# An antibody Fv against 4,5-dioxygenase

The starting design is an antibody Fv that sits on its target, a 4,5-dioxygenase from Pseudomonadota, using loops from both chains. All structures and outcomes here come from computation, not from experiment.

Target: MIPADPARRSGESPAVESWHAHVYFDAATRDAAWALRERIVATFGAAMQMGRFHERPVGPHPRWSYQVAFKPEEFARIATWLALHHDGLDVFLHPNTGDALTDHRDRAIWIGRSHVLDLAVLGG

Starting design: VH: QVQLVQSGAEVKKPGASVKVSCKASGYTFTNYYINWMRQAPGQGLEWMGWIDPFVGSTKYADKFQGRVTFTLDTSISTAYMELSRLRSDDTAVYYCARYDWEEYLVDYWGQGTLVTVSS VL: DVVMTQSPLSLPVTLGQPASISCRSSQSLLLLNGENLLHWYLQKPGQSPQLLIYYMSNRASGVPDRFSGSGSGTDFTLKISRVEAEDVGVYYCMQTFRQPATFGQGTKLEIK

Here is the predicted structure of the unmutated complex.
């Protein structure tokens, strides 16, 4: 029996400073992704920050995407809405705790299908 | 047009602190990080860290951890860098720059603020 | 930290002649999407740095086409096809692949 790594268990639960939801799409789903983007803006307004509409992979994301950023108090409302209204698009949610690698690798929530991230850019 | 305007030059004694301001205009302030860099006379550029204006989170380079603090006043689209316990080797031009974390790109720079630390 | 190494550190050039600046990183800057997180800046005398090339080879807005960038993963080159007087200054490569972001030492381009 191998004991647990004490260093991995010694940390306190980090504070979640914000959440990101990344809506994934491609050339075939571009119009559906844009329509969903407009619905997100209309529904949530100032409760979130809408990122740019990327028609290429950016950063760790293996697909085309856009980011919806929001504070922890909005999580229940926004995550629930995305679960019901993602229109078959895959959505990657992660917290932001100051440890980007762990947040993307170990704390991911997927609506729809999951994808393999480029973790090297995050330090993995 | 994107513009970052920094506060004027400062002369400080060792052990003092300095606070440099960076006022942003021409874009939505909370949509981009602010990076801070410095450049000692005749030397290259050195990254100090960033601040996220959306939530106020920060990252500091290890060299400056414990001596530097980044803050914001989002009502006037302004970021601040405060460096404490100044030493003569902190003499440098300090820059703020806009950082696009989605694109991993620093695109617009402030004009720089000369901080001179002398006894 | 990712170490960025530029050469040469001093580059005297005759007006109208080509110039080439090398930048090497201690690790790959290549994303799986094929982009390199390597950027070039020009700091003209008395000015702040300005973005010249991003993602290895894309010219920033307003940058003349005599500037080009190329490379692969760890080895990068900035070229100026015909140096003009306004090109004088210090050129920096910068990586944004790994925090902390790091710069090369700079290459001072001068007209001889």
């Amino acid at each position: 029996m191998i004991p647990a790594d004490p260093a991995r268990r010694s940390g306190e639960s980090p504070a979640v400073e914000s959440w990101h939801a990344h809506v994934y799409f491609d050339a075939a789903t571009r119009d559906a992704a844009w329509a969903l983007r407009e619905r997100i803006v209309a529904t949530f307004g100032a409760a979130m920050q809408m990122g740019r509409f990327h028609e290429r992979p950016v950063g760790p994301h293996p697909r085309w995407s856009y980011q919806v950023a929001f504070k922890p108090e909005e999580f229940a409302r926004i995550a629930t809405w995305l679960a019901l209204h993602h229109d078959g698009l895959d959505v990657f949610l992660h917290p932001n705790t100051g440890d980007a690698l762990t947040d993307h690798r170990d704390r991911a929530i997927w609506i729809g299908r999951s994808h393999v991230l480029d973790l090297a850019v995050l330090g993995g | 047009q994107v513009q970052l305007v920094q506060s004027g030059a400062e002369v400080k004694k060792p052990g003092a602190s300095v606070k440099v301001s960076c006022k942003a205009s021409g874009y939505t302030f909370t949509n981009y990080y602010i990076n801070w860099m410095r450049q000692a006379p005749g030397q290259g550029l050195e990254w100090m860290g960033w601040i996220d204006p959306f939530v106020g989170s920060t990252k500091y380079a290890d060299k400056f951890q414990g001596r530097v603090t980044f803050t914001l006043d989002t009502s006037i689209s302004t970021a601040y860098m405060e460096l404490s316990r100044l030493r003569s080797d902190d003499t440098a031009v300090y820059y703020c720059a806009r950082y696009d974390w989605e694109e991993y790109l620093v695109d617009y720079w402030g004009q720089g603020t000369l901080v001179t630390v002398s006894s | 930290d990712v170490v960025m190494t530029q050469s040469p550190l001093s580059l005297p050039v005759t007006l109208g002649q080509p110039a080439s600046i090398s930048c090497r990183s201690s690790q790959s800057l290549l994303l799986l999407n094929g982009e390199n997180l390597l950027h070039w800046y020009l700091q003209k005398p008395g000015q702040s740095p300005q973005l010249l090339i991003y993602y290895m080879s894309n010219r920033a807005s307003g940058v003349p086409d005599r500037f080009s960038g190329s490379g692969s993963g760890t080895d990068f080159t900035l070229k100026i096809s015909r140096v003009e007087a306004e090109d004088v200054g210090v050129y920096y490569c910068m990586q944004t692949f790994r925090q902390p972001a790091t710069f090369g030492q700079g290459t001072k381009l001068e007209i001889k």

Binder residues carry H: (heavy chain) or L: (light chain), and target residues have no prefix. Numbering is sequential along each chain and follows no antibody scheme.

Acidic residues in CDR-H3 and CDR-L1 face Arg52 and Arg56. CDR-H2 rests against the strand from Ala69 to Lys71, and CDR-L3 meets the helical residues Ala120 and Val121. Each step is compared with the parent sequence, the best design so far.

## The arginines and their flanking patches

Step 1. H:Asp100 forms a salt bridge with Arg52, and L:Phe97 lies against Ala120 and Val121. Is binding lost with H:D100Q plus L:F97E?

Prediction: Yes, binding declines sharply, and no reliable pose emerges. Removing a charge partner and placing an acid on a nonpolar patch could both hurt, but their effects cannot be separated.

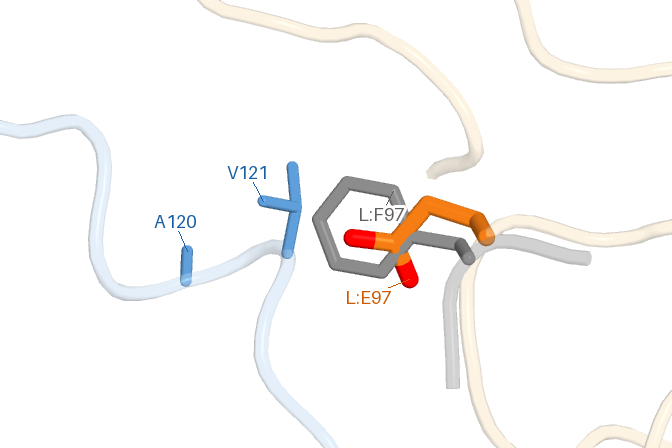
L:F97E beside Ala120 and Val121, with the old side chain gray, the new one orange and target residues blue. The close-ups each come from a single predicted structure, whose polar contacts are dashed; the text follows the consensus of the predictions, so the two can differ.

Step 2. H:Glu102 pairs with the charge of Arg52 and hydrogen-bonds to its backbone and to His54, while L:Glu35 pairs with Arg56. H:E102V plus L:E35R would impair recognition of the target. True?

Prediction: True, recognition would be severely impaired. The pose is uncertain, but both arginines lose an acidic partner, and L:Arg35 may also repel Arg56.

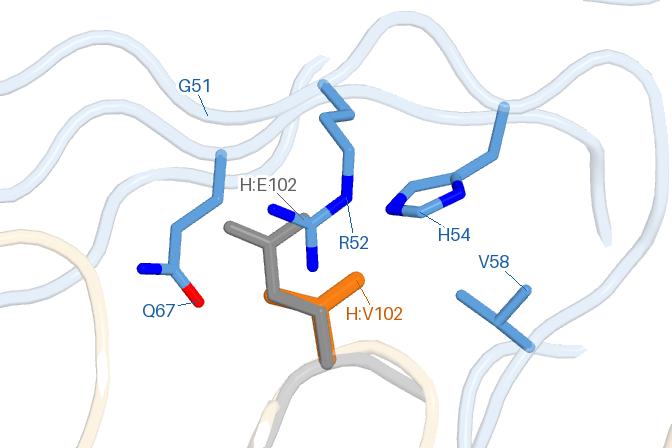
H:E102V laid onto the parent's pose, near Arg52, His54 and Gln67.

Step 3. H:Tyr32 hydrogen-bonds to Arg52, and H:Phe54 covers Gln49, Ala69 and Phe70. What happens to binding with H:Y32E plus H:F54M?

Prediction: It gets much weaker, and the binder cannot be placed with confidence. Losing either aromatic ring may be responsible, and an extra acid near Arg52 does not rescue the pair.

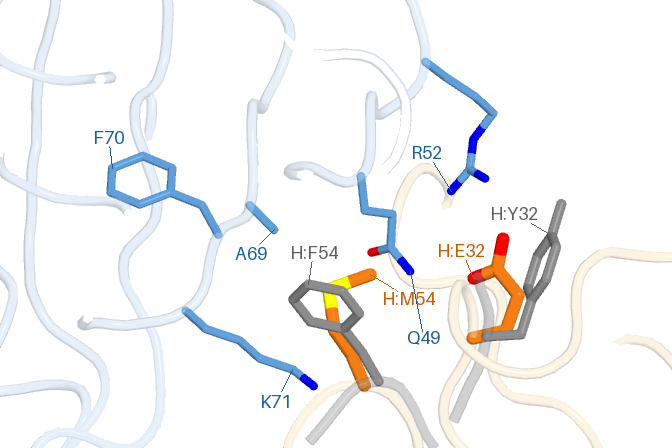
H:Y32E and H:F54M laid onto the parent's pose, near Gln49, Arg52, Ala69 and Phe70.

Step 4. H:Y32R alone replaces the tyrosine bonded to Arg52. Does it make the association less stable?

Prediction: Yes, association becomes far less stable. There is no trustworthy pose, but the likely cost is losing the tyrosine while bringing like charges together.

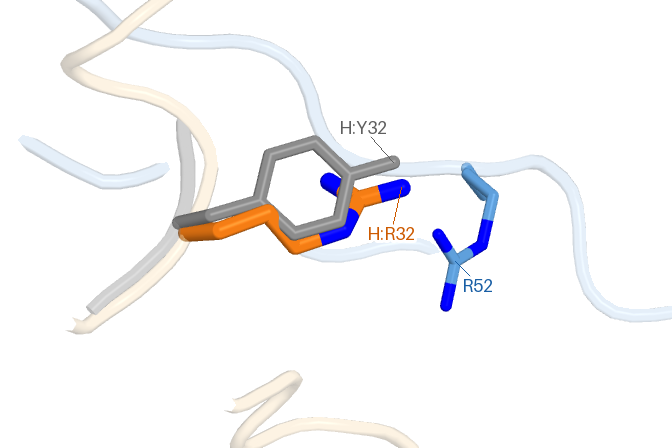
H:Y32R beside Arg52.

Step 5. The ring of L:Phe97 spans Ala120 and Val121. Is binding lost with L:F97V?

Prediction: Yes, binding declines. Valine reaches only Val121, so it is probably too short to cover the patch. Among other shifts, H:Glu103 loses its hydrogen bond to His54.

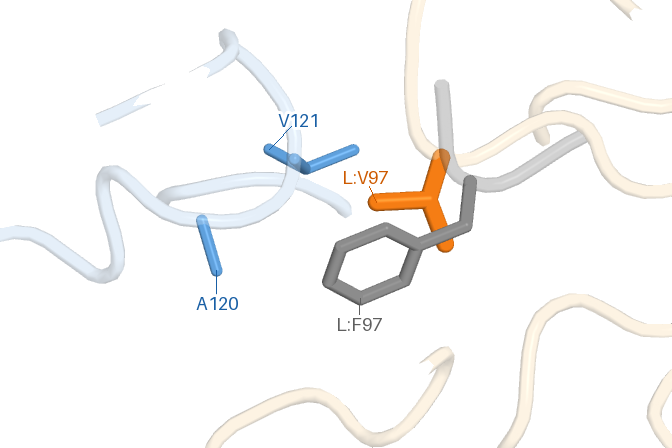
L:F97V beside Ala120 and Val121.

Step 6. H:Phe54 rests on Gln49, Ala69 and Phe70. H:F54W would impair recognition. True?

Prediction: Not true; recognition stays about steady. Tryptophan keeps these contacts and adds Lys71, while H:Asn31 loses its packing against Gln49. The site seems to accept a larger ring without rewarding it, and the starting design remains the parent sequence.

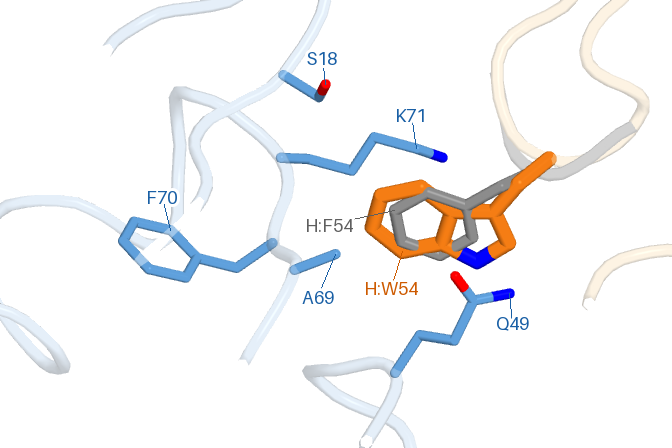
H:F54W among Ser18, Gln49, Ala69, Phe70 and Lys71.

## CDR-L1, CDR-H1 and CDR-H2

Step 7. L:Glu35 makes a salt bridge with Arg56. What happens to binding if we go with L:E35D?

Prediction: It improves greatly. The bridge persists, and new packing appears in the heavy chain: H:Tyr32 against Arg52, H:Phe54 against Met48 and H:Val55 against Ser18. H:Asn31 draws back from Gln49. The shorter acid may let the whole Fv settle more snugly. This variant becomes the parent sequence.

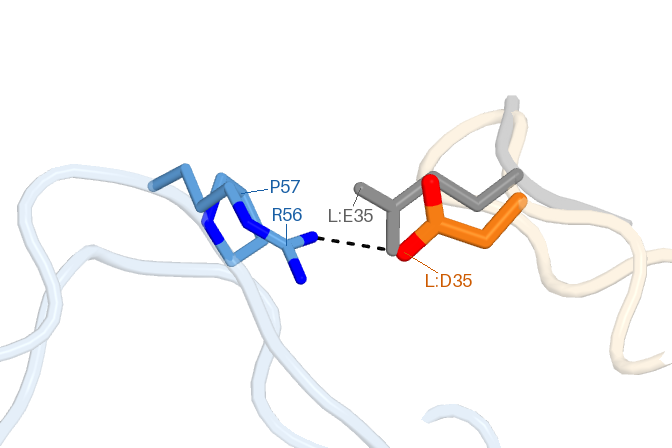
L:E35D beside Arg56 and Pro57.

Step 8. H:Asn31 now only grazes Gln49 and Arg52. L:Leu32 leans on Asp118 and hydrogen-bonds to it through its own backbone. Do H:N31G and L:L32K together make the association less stable?

Prediction: No, association becomes more stable. The H:Gly31 backbone hydrogen-bonds to Arg52, H:Thr30 gains a bond to Gln49, and L:Lys32 keeps the leucine's contacts. Glycine's flexibility or lysine's charge near Asp118 could help, though neither is tested alone here. Both mutations are carried forward.

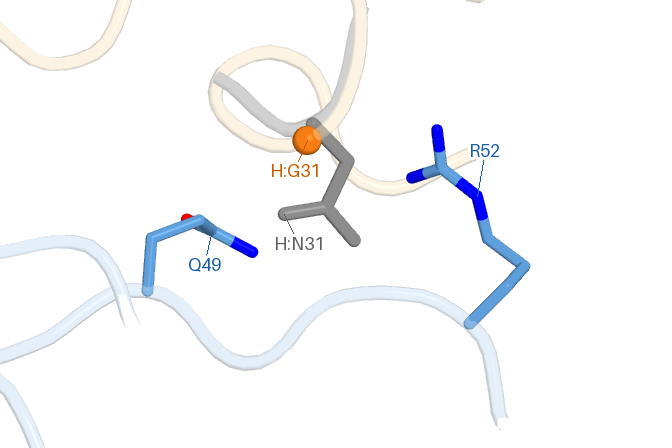
H:N31G beside Gln49 and Arg52.

Step 9. H:Gly56, in CDR-H2, has no lasting contact with the target. Is binding lost with H:G56A?

Prediction: No, it is essentially preserved. Alanine makes no lasting contact either, which probably explains the tolerance, although H:Trp101 loses touch with His20. The mutation is not kept.

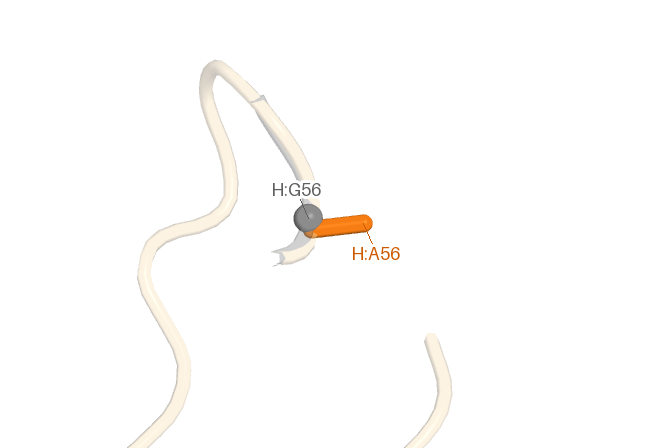
H:G56A, with no target residue close enough to be drawn.

## The light-chain face

Step 10. In the current parent sequence, L:Phe97 still covers Ala120 and Val121. L:F97V would impair recognition in this setting. True?

Prediction: True, recognition would be impaired. Valine merely brushes both residues. The same result in two backgrounds suggests that this patch needs a larger side chain.

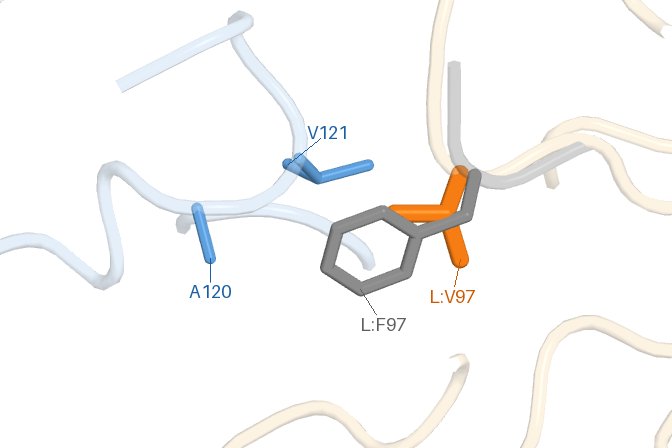
L:F97V next to Ala120 and Val121.

Step 11. L:Lys32 lies against Asp118 and bonds to it through the binder's backbone. What happens to binding with L:K32R?

Prediction: It is roughly unchanged. Arginine adds a salt bridge with Asp118 and a hydrogen bond to the Leu117 backbone, and H:Trp101 bonds to Gln67. The added contacts do not explain the flat result; the cost of shedding water may offset them. Lysine stays.

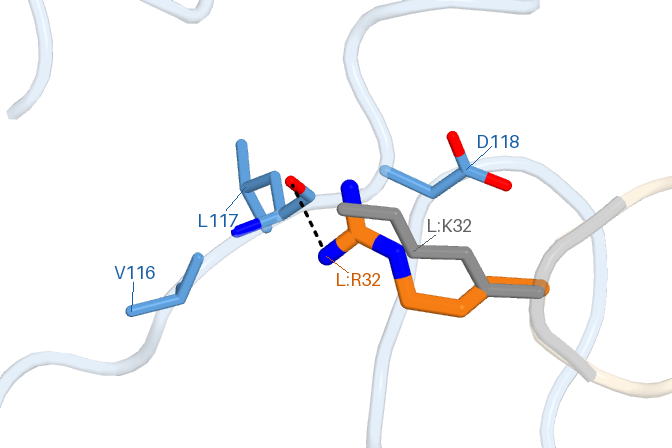
L:K32R beside Val116, Leu117 and Asp118.

Step 12. L:Tyr55, in CDR-L2, lies against Arg56 and hydrogen-bonds to it. Does L:Y55K make the association less stable?

Prediction: Yes, association becomes much less stable. Lysine replaces those contacts with a positive charge close to Arg56, probably repelling it. The disturbance seems to spread, since H:Gly31 loses its bond to Arg52 and H:Tyr32 its packing there.

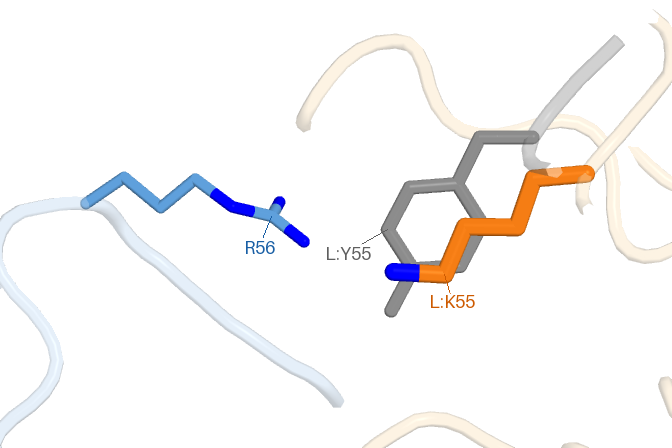
L:Y55K beside Arg56.

## The heavy-chain loops and CDR-L3

Step 13. H:Val55 touches Ser18 and Lys71, and L:Phe97 sits on Ala120 and Val121. Is binding lost with H:V55T plus L:F97L?

Prediction: Yes, binding declines. Threonine only skims Glu17 and Ser18, and leucine reaches Val121 alone. Poorer packing at either site may outweigh a new hydrogen bond from H:Ser57 to Glu17.

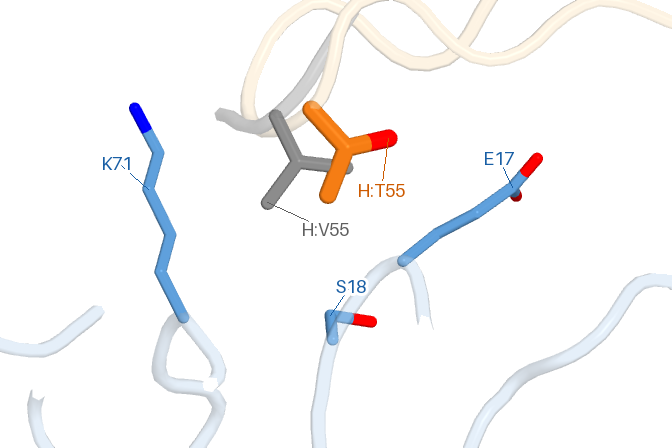
H:V55T near Glu17, Ser18 and Lys71.

Step 14. The backbone of H:Gly31 hydrogen-bonds to Arg52. H:G31Q would impair recognition. True?

Prediction: Not true; recognition holds about level. Glutamine gives up that bond but rests against Gln49 and hydrogen-bonds to it and to the Met50 backbone. This looks like an even trade, so glycine seems dispensable, though the parent sequence retains it.

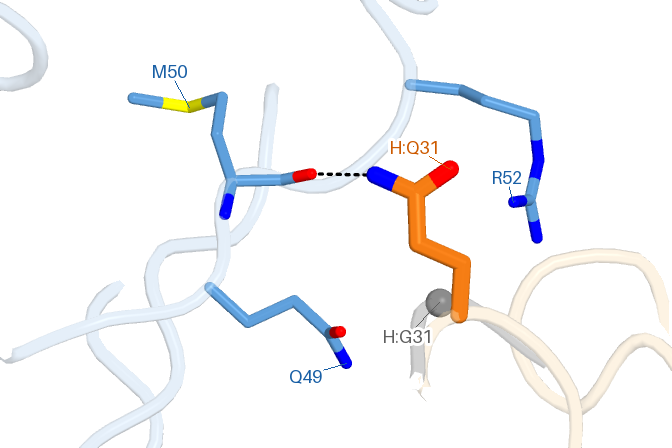
H:G31Q beside Gln49, Met50 and Arg52.

Step 15. H:Trp101, in CDR-H3, leans against His20. What happens to binding if we go with H:W101H?

Prediction: It improves. Histidine exchanges the His20 contact for a hydrogen bond to Gln67. The old contact also vanishes at no clear cost in steps 9 and 14, so a smaller polar ring may suit this polar spot better. The mutation is kept.

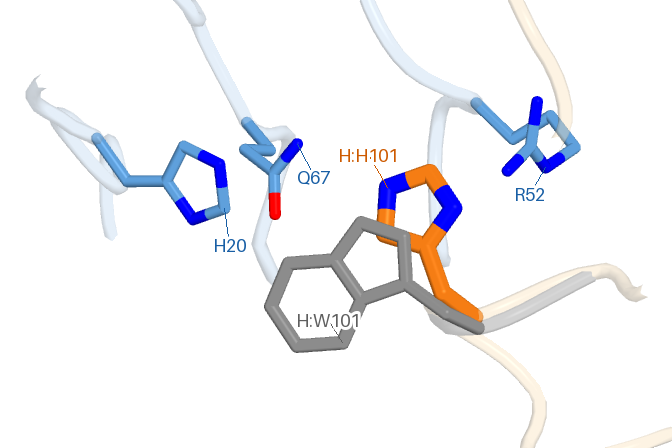
H:W101H among His20, Arg52 and Gln67.

## The whole interface

The best design carries H:N31G, H:W101H, L:L32K and L:E35D. It is predicted to bind far better than the starting design, and its interface is modelled with confidence.

Final design: VH: QVQLVQSGAEVKKPGASVKVSCKASGYTFTGYYINWMRQAPGQGLEWMGWIDPFVGSTKYADKFQGRVTFTLDTSISTAYMELSRLRSDDTAVYYCARYDHEEYLVDYWGQGTLVTVSS VL: DVVMTQSPLSLPVTLGQPASISCRSSQSLLLKNGDNLLHWYLQKPGQSPQLLIYYMSNRASGVPDRFSGSGSGTDFTLKISRVEAEDVGVYYCMQTFRQPATFGQGTKLEIK

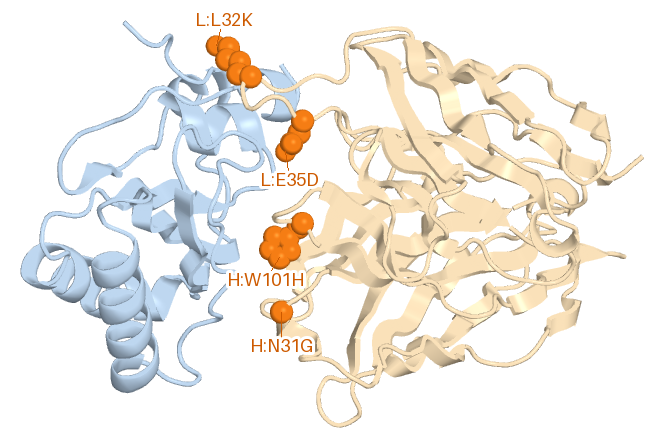
The final complex, with the target pale blue, the binder pale orange and side chains that differ from the start as orange spheres.

The predictions favor a binder that meets each target arginine with acids and a tyrosine: H:Asp100, H:Glu102 and H:Tyr32 for Arg52, and H:Glu103, L:Asp35 and L:Tyr55 for Arg56. Length matters as well as charge, with aspartate much preferred to glutamate at L:35. The acids are removed only in paired mutations, so their individual weights are uncertain.

On the flanks, the predictions favor phenylalanine at L:97 over Ala120 and Val121, an aromatic ring at H:54, probably valine at H:55, and histidine at H:101 facing Gln67. They leave some freedom at H:31, H:56 and L:32, and extra contacts alone do not ensure a gain. They argue against replacing either tyrosine with a positive side chain, stripping acids from around the arginines, or shrinking L:Phe97.